Substitutions in a minibinder against a bacterial MIP18 family-like protein

The target, a bacterial MIP18 family-like domain-containing protein: MEASVISLFRCAMNELENAILEKLRTVIDPETNLDVIRMRLVDHLSVNAEGQVNYLFRPSSFLCPIAIPLALAIKKAVSEVNGVTSQKITVDSFIMAKELENLLNEESSHENSRNSRTESRP

The starting design, an 88-residue minibinder: QRRSRSFERAARAFIRLLYDNEDNEAARRLFERWAEEAFGPEAGRRVRRFFREADRGRDSKSEEDRERFFRGFFSDFREAFRSYFFFQ

Backbone model:
Amino acid sequence: MEASVISLFRCAMNELENAILEKLRTVIDPETNLDVIRMRLVDHLSVNAEGQVNYLFRPSSFLCPIAIPLALAIKKAVSEVNGVTSQKITVDSFIMAKELENLLNEESSHENSRNSRTESRP
Amino acid sequence: QRRSRSFERAARAFIRLLYDNEDNEAARRLFERWAEEAFGPEAGRRVRRFFREADRGRDSKSEEDRERFFRGFFSDFREAFRSYFFFQ
């Protein structure tokens, strides 16, 4: 019984995973004019039972000038897929990898939370 | 040349990607740091100056003005960018 339920969840996650990949084929790298999946900029994509998507963003070069806005476009595209509840993004092979990773994984914070974040009230 | 048209296309798409995303402010600050880290303090200052001018004018900067800025920015650093980013 538990194995049946687990198998059913895996099928649903595979279908959601495919939907995410299809959505990402609409995200175009402006330098190559190829989609980000063909460019292999998104790797290790998976989704868990709660709809959390995990993936690695690896820009095409260490100093890629469009990595930041392209990663945000990828995140936005993934968020638009029905069934996605959250994203956990890893960034690799980029000069600002840690900072970009932090940006991609935080909620929007520049206006609302700027005062609370920067001042550490509690 | 062929690279010139590719560079112009990339600059236009970059501006669209940057300004259409929800985290525009944070992304702009990170791009400023990227420019400084990748190409030194002058590159960082040019990016910061552009964004400060856009903020000061708020809705006065057009998409054409922003595109023109980034086209000029990338043109000034074309050789360095060509090795790593836009022109292979």

The site was largely hydrophobic. On the target, a helix presented Pro65, Ile66, Ile68, Pro69 and Leu70, flanked by loops bearing Pro30 and Glu31, Leu63, and Phe94 and Met96, with Glu99 and Leu100 on another helix. The binder's helix 1 lay against target Pro30, Ile66 and Pro69, its helix 2 covered Ile68 and the Met96 region, and its helix 4 reached Glu31, Leu63 and Pro65.

All structures and effects on binding described here came from modeling, and none has been tested by experiment. Each trial made several substitutions in the binder and was compared with the template, the best design up to that point.

Trial 1. Phe14→Tyr, Asn21→Asp and Glu37→Ala increased predicted affinity over the starting design, and the variant became the template. In a shifted pose, Tyr14 kept the phenylalanine's packing on target Ile66 and Pro69, added Pro30 and Leu70, and hydrogen-bonded to the Ile28 backbone. Asp21 made no lasting contact, and Ala37 only grazed target Ile95 and Met96. The added hydroxyl was a plausible contributor, though it was not tested alone.

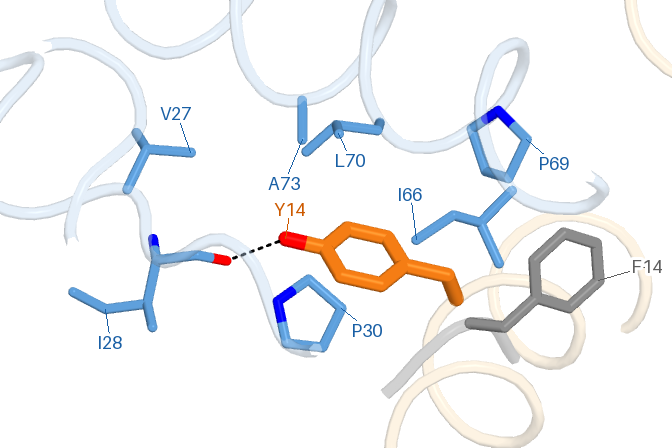
Phe14→Tyr near target Ile28, Pro30, Ile66, Pro69 and Leu70, with the old side chain gray, the new one orange and target residues blue. In every panel, a dashed line is a polar contact in that particular model; the description keeps to bonds found in a majority of the models.

Trial 2. Tyr14→Thr, Trp34→Tyr and Phe85→Tyr were predicted to be tolerated, with no clear gain, so the template stayed. The binder moved, and Thr14 hydrogen-bonded to the target backbone at Pro65 and Ile66 instead of Ile28. Tyr34 occupied much the same hydrophobic patch as the tryptophan and bonded to the backbone of target Leu63. Residue 85 had no steady contact in either form. The new bonds may have offset the loss of the ring at position 14.

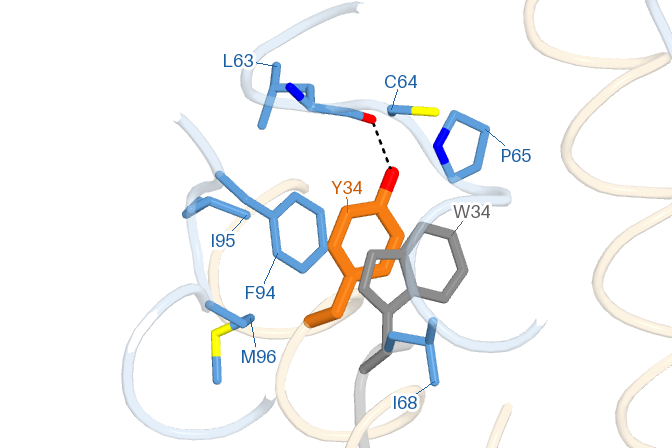
Trp34→Tyr among target Leu63, Pro65, Phe94, Ile95 and Met96.

Trial 3. Tyr14→Thr, Trp34→Tyr and Ala37→Arg left predicted affinity essentially unchanged and were not kept. Thr14 and Tyr34 behaved as in trial 2, again in a shifted pose. Arg37 reached much farther than alanine, packing on target Ile95 and Met96, bonding to the Ile95 backbone and forming a salt bridge with Glu99. The contacts did not explain why these additions brought no net benefit.

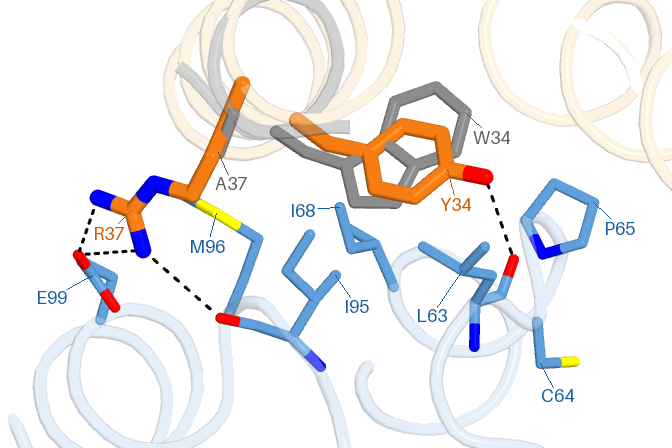
Trp34→Tyr and Ala37→Arg beside target Leu63, Pro65, Ile95, Met96 and Glu99.

Trial 4. Arg3→Asn, Tyr14→Asp and Leu30→Asp were predicted to be severely damaging, and no reliable complex could be modeled. In the template, Arg3 paired with target Glu31, while Leu30 lay against target Ile68, Met96, Glu99 and Leu100. The variant removed that positive charge and put carboxylates at two largely nonpolar sites, where shedding water would probably be costly.

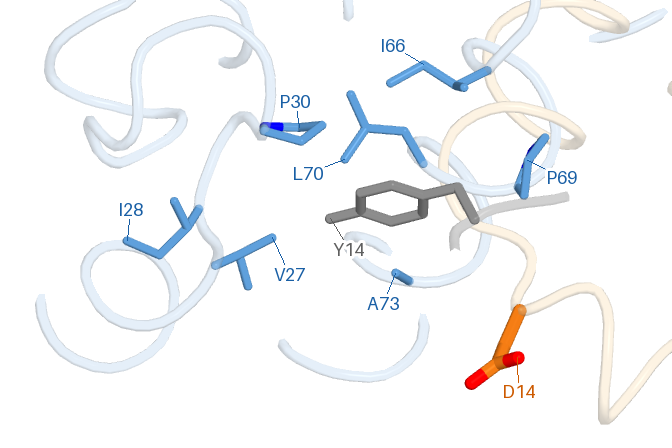
Tyr14→Asp, overlaid on the template's pose, near target Ile28, Pro30, Ile66 and Pro69.

Trial 5. With Tyr14→Glu, Leu18→Ala and Leu30→Ala, predicted affinity decreased sharply, and the binder's placement became uncertain. Tyr14 and Leu18 had both covered target Pro69. Shortening the two leucines stripped hydrophobic surface from helices 1 and 2 at once, and a charged glutamate was probably a poor replacement for the ring.

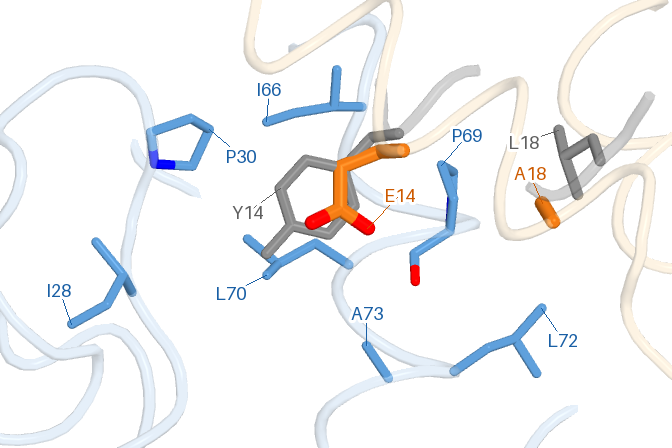
Tyr14→Glu and Leu18→Ala, overlaid on the template's pose, near target Pro30, Ile66, Pro69 and Leu72.

Trial 6. Phe7→Val, Ala26→Pro and Leu30→Tyr caused a large decrease in predicted affinity, leaving no dependable pose. Phe7 had rested on target Glu31, and Ala26 had just brushed target Leu103. Proline lacks the amide hydrogen used in helical bonding and may have disturbed helix 2, while tyrosine may have fitted poorly in the leucine's place.

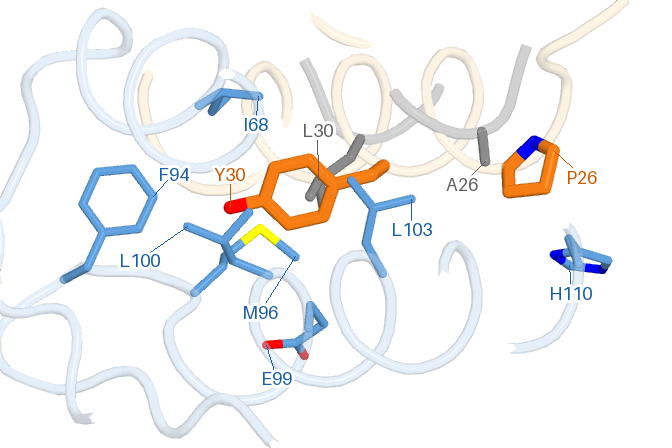
Leu30→Tyr and Ala26→Pro near target Ile68, Met96, Leu100 and Leu103.

Trial 7. The combination of Phe7→Leu, Tyr14→Ala and Leu30→Arg was predicted to be highly damaging, and its binding mode was unresolved. Alanine could supply neither the broad packing of Tyr14 nor its hydrogen bond. Although target Glu99 was nearby, most of Leu30's partners were hydrophobic and presumably ill suited to arginine.

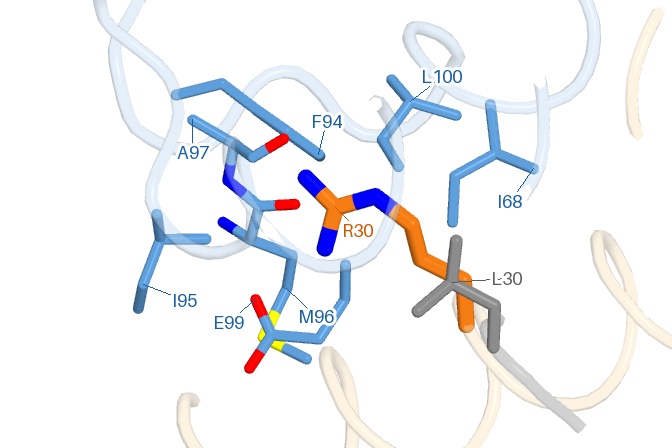
Leu30→Arg, overlaid on the template's pose, near target Ile68, Met96, Glu99 and Leu100.

Trial 8. Ala10→Trp, Ala26→Trp and Ala37→Leu greatly decreased predicted affinity, and the model settled on no trustworthy arrangement. Ala10 had sat against target Pro30, with the other two alanines at the fringe of the interface. Crowding by the tryptophans was one possible cause, since a small residue can be what lets a helix approach closely.

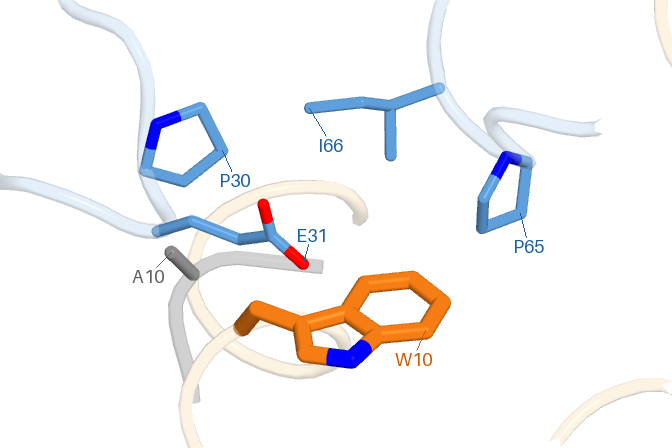
Ala10→Trp beside target Pro30, Glu31, Pro65 and Ile66.

Trial 9. Predicted affinity decreased steeply with Phe7→Val, Leu30→Gly and Tyr84→Pro, and the complex could not be modeled with confidence. Tyr84 had hydrogen-bonded to target Ser61 and packed along Leu63, Cys64 and Pro65. Glycine removed the side chain at position 30 altogether. Both glycine and proline tend to destabilize helices, so the binder's fold may also have suffered.

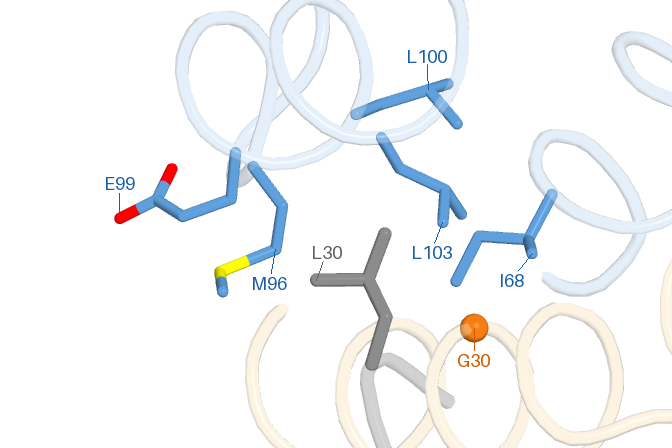
Leu30→Gly, overlaid on the template's pose, facing target Ile68, Met96, Leu100 and Leu103.

Trial 10. Ile15→Arg, Leu30→Tyr and Tyr84→Gln were predicted to be strongly damaging, with no credible pose to inspect. Ile15 had lightly touched target Pro65 and Pro69, and Gln84 lacked the ring that had covered target Leu63 through Pro65. Leu30→Tyr was shared with trial 6, which cast suspicion on it without isolating it.

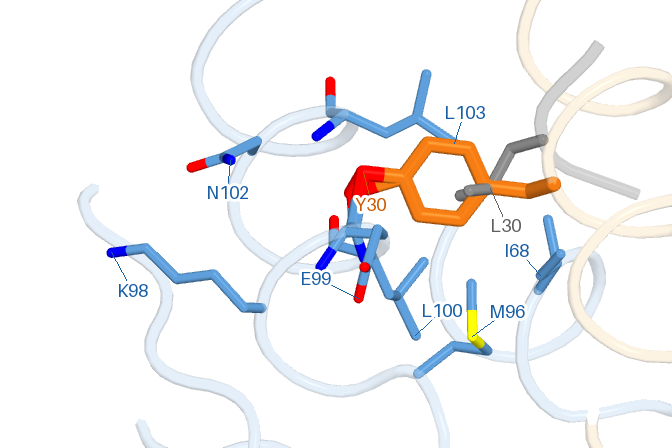
Leu30→Tyr near target Ile68, Met96, Glu99, Leu100 and Leu103.

Trial 11. Ala13→Phe, Leu17→Gln and Trp34→Tyr were predicted to be advantageous and were carried forward as the new template. Tyr34 bonded to the backbone of target Leu63, kept most of the tryptophan's packing, and exchanged Cys64 for Ile68 and Ile95. Positions 13 and 17 had no steady target contact before or after. Since Tyr34 had also appeared in two neutral trials, the gain may have depended on indirect effects of its companions.

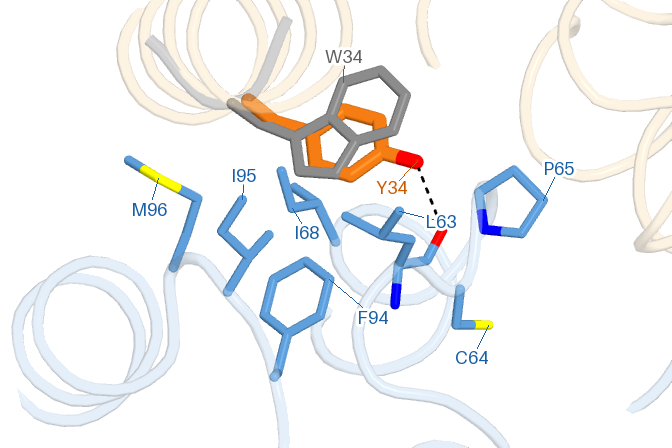
Trp34→Tyr among target Leu63, Pro65, Ile68, Phe94, Ile95 and Met96.

Trial 12. Ala10→His, Ala11→Met and Phe31→Gly decreased predicted affinity, and the template was retained. His10 gained packing on target Glu31 and Ile66, but Met11 found no steady partner, and Gly31 all but lost the phenylalanine's contact with target Ile68. As the pose shifted, binder Tyr34 also left that isoleucine. Uncovering Ile68 may have cost more than the new helix 1 contacts returned.

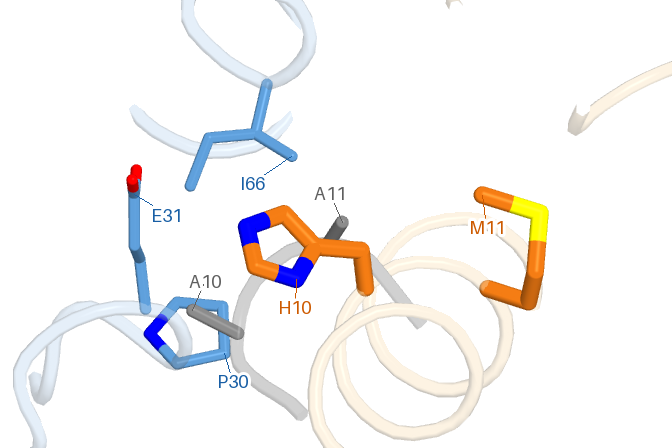
Ala10→His and Ala11→Met near target Pro30, Glu31 and Ile66, with the old binder overlaid on the new pose.

Trial 13. Phe7→Tyr, Tyr14→Lys and Ala27→Phe were predicted to be damaging and were set aside. Tyr7 lay on target Glu31, whereas Phe7 had packed on Pro65 and Ile66 in this template. Lys14 still covered the hydrophobic patch around target Pro69 but lost the bond to Ile28. Phe27 packed extensively on target Ile68, Leu72, Leu100, Leu103 and Leu104, perhaps without compensating for a charge placed among nonpolar residues.

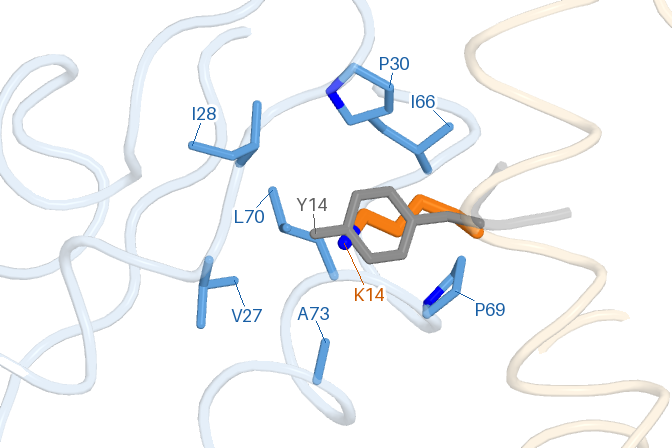
Tyr14→Lys near target Ile28, Pro30, Ile66, Pro69 and Leu70.

Trial 14. Predicted affinity increased with Tyr14→Thr, Asp21→Asn and Ala37→Arg, and this variant became the template. Thr14 traded the bond to target Ile28 for bonds to the Pro65 and Ile66 backbone. Arg37 bonded to the backbone of target Ile95 and paired with Glu99, while the restored Asn21 made no steady contact.

In the shifted pose, binder Phe13 packed on target Pro30, Ile66 and Pro69, all former partners of the tyrosine. Thr14, Tyr34 and Arg37 had been neutral together in trial 3, where residue 13 was alanine. Phe13 may therefore have supplied the ring that threonine lacked, although positions 17 and 21 also differed.

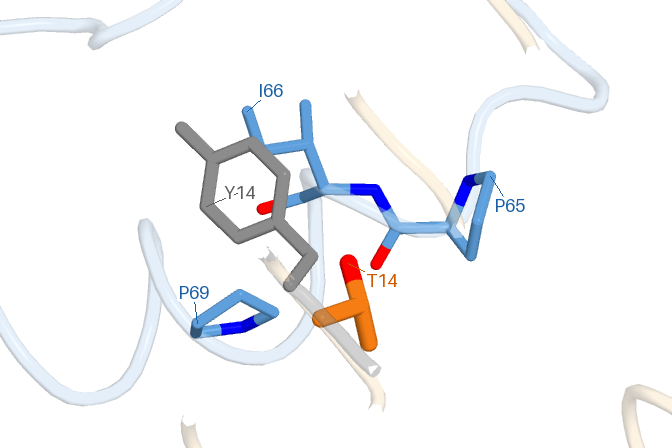
Tyr14→Thr against target Pro65, Ile66 and Pro69, with the old binder overlaid on the new pose.

Trial 15. Phe13→Ser, Asn24→Tyr and Ala26→Ile were predicted to be very damaging, and no convincing complex emerged. Serine was too small and polar to replace the ring over target Pro30, Ile66 and Pro69, a likely source of the loss. The other two substitutions added bulk where Asn24 had grazed target Leu72 and Ala26 had packed on target Leu103.

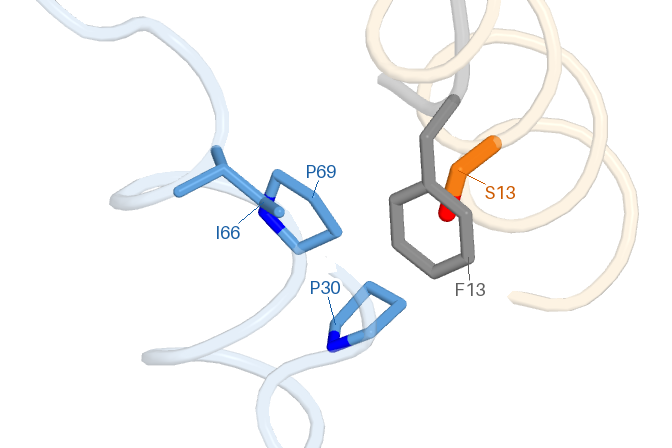
Phe13→Ser, overlaid on the template's pose, facing target Pro30, Ile66 and Pro69.

Trial 16. Ala10→Phe, Phe13→Ser and Thr14→Asn led to a large decrease in predicted affinity. The binder shifted, with Phe10 taking over target Pro30, Ile66 and Pro69 as Ser13 lost contact. Asn14 still touched target Pro69 but made neither of the threonine's backbone bonds. Covering the same residues from another helical turn was apparently not enough, possibly because it moved position 14 away from its bonding partners.

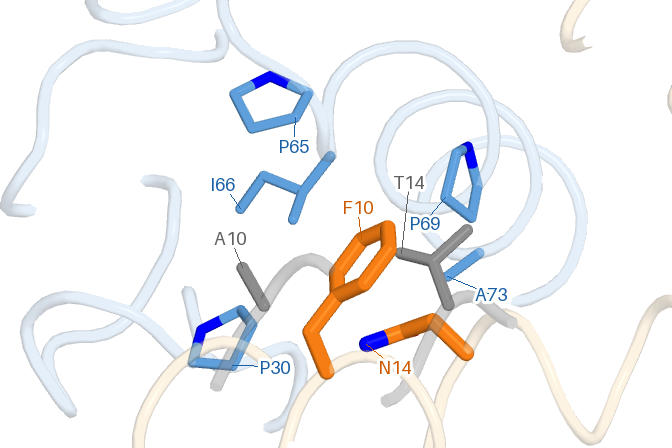
Ala10→Phe and Thr14→Asn near target Pro30, Pro65, Ile66 and Pro69, with the old binder overlaid on the new pose.

Trial 17. Phe7→Leu, Phe77→Tyr and Phe87→Ala were predicted to be tolerated but no better, so the template stood. Leu7 gave up the phenylalanine's packing on target Cys64 and Pro65, and positions 77 and 87 remained without steady target contacts. The pose shifted, costing Thr14 its bond to target Pro65 while binder Arg9 gained one to the Pro30 backbone. The Phe7 contacts thus seemed dispensable here.

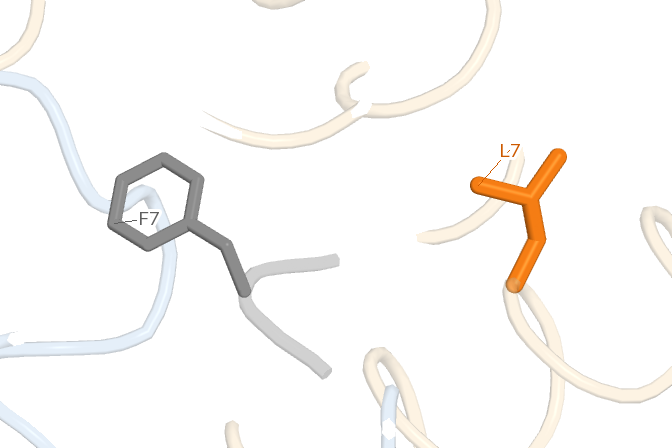
Phe7→Leu, with the old binder overlaid on the new pose and no target residue close enough to be drawn.

Trial 18. With Phe7→Trp, Leu30→Ile and Tyr34→Arg, predicted affinity decreased greatly. Trp7 had no steady contact, Ile30 lost target Leu100, and Arg34 bonded to the target backbone at Leu63 and Cys64 but lost Ile95. Helix 1 rearranged much as in the neutral trial 17, which pointed toward helix 2. There, isoleucine's branching near the backbone or arginine's charge beside target Phe94 and Met96 may have been unfavorable.

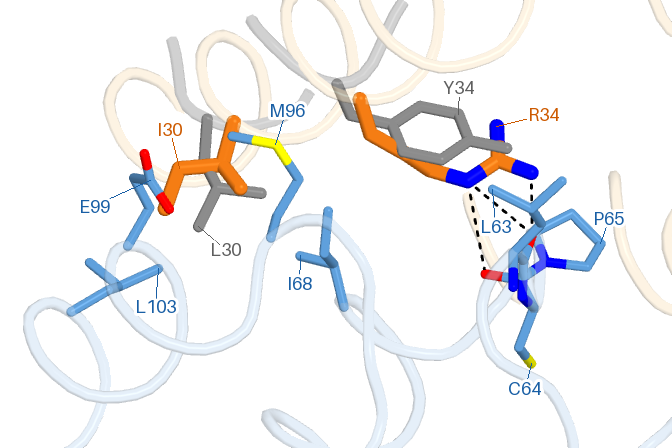
Tyr34→Arg and Leu30→Ile near target Leu63, Cys64, Ile68 and Met96.

Trial 19. Ala10→Asn, Leu30→Trp and Arg37→Ile were predicted to be heavily damaging and were not adopted. Asn10 hydrogen-bonded to target Glu31, and Trp30 kept the leucine's partners while adding target Phe94. However, Ile37 retained only packing, without the backbone bond or salt bridge, and Thr14 lost its bond to target Ile66. The larger residues at 10 and 30 may have disturbed the close fit that the Thr14 bond required.

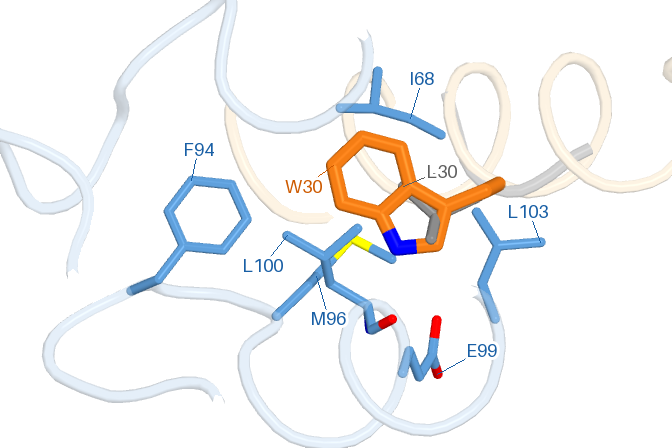
Leu30→Trp among target Ile68, Phe94, Met96, Leu100 and Leu103.

The best design overall came from trial 14. It had a confidently modeled interface and far higher predicted affinity than the start, from which it differed by Ala13→Phe, Phe14→Thr, Leu17→Gln, Trp34→Tyr and Glu37→Arg.

Its sequence: QRRSRSFERAARFTIRQLYDNEDNEAARRLFERYAERAFGPEAGRRVRRFFREADRGRDSKSEEDRERFFRGFFSDFREAFRSYFFFQ

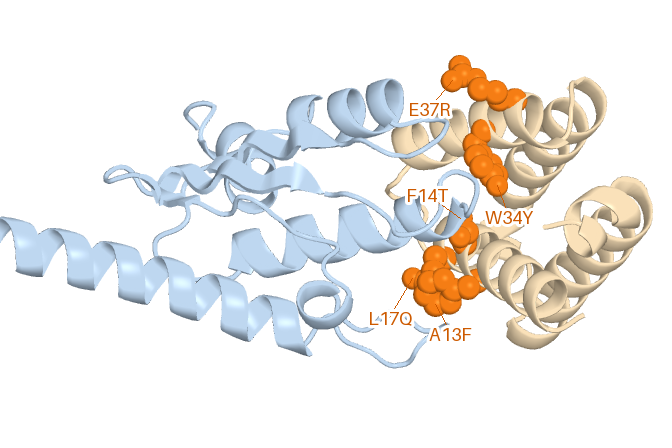
The final complex, with the target pale blue, the binder pale orange and side chains that differ from the start as orange spheres.

For this target, the predictions favored hydrophobic packing by two binder helices, supported by hydrogen bonds to the target's backbone. On helix 1, they favored an aromatic residue at 13 over target Pro30, Ile66 and Pro69, together with threonine at 14 bonding to the Pro65 and Ile66 backbone. Tyrosine at 14 served in an alternative pose. Position 10 fared best as alanine, whereas position 7 allowed some latitude.

On helix 2, they favored leucine at 30 against target Ile68, Met96, Leu100 and Leu103, and phenylalanine at 31 on Ile68. Every variant that replaced Leu30 was predicted to bind far more weakly, even with isoleucine. Position 34 suited an aromatic residue, with tyrosine able both to pack and to bond to the target's Leu63 backbone. At 37, arginine complemented the target's Ile95 backbone and Glu99.

The predictions disfavored charge at 14, 30 or 34, serine at 13, bulk at 10 or 26, and glycine or proline in the contacting helices. Because substitutions were always made in groups, these preferences remained inferences from combinations.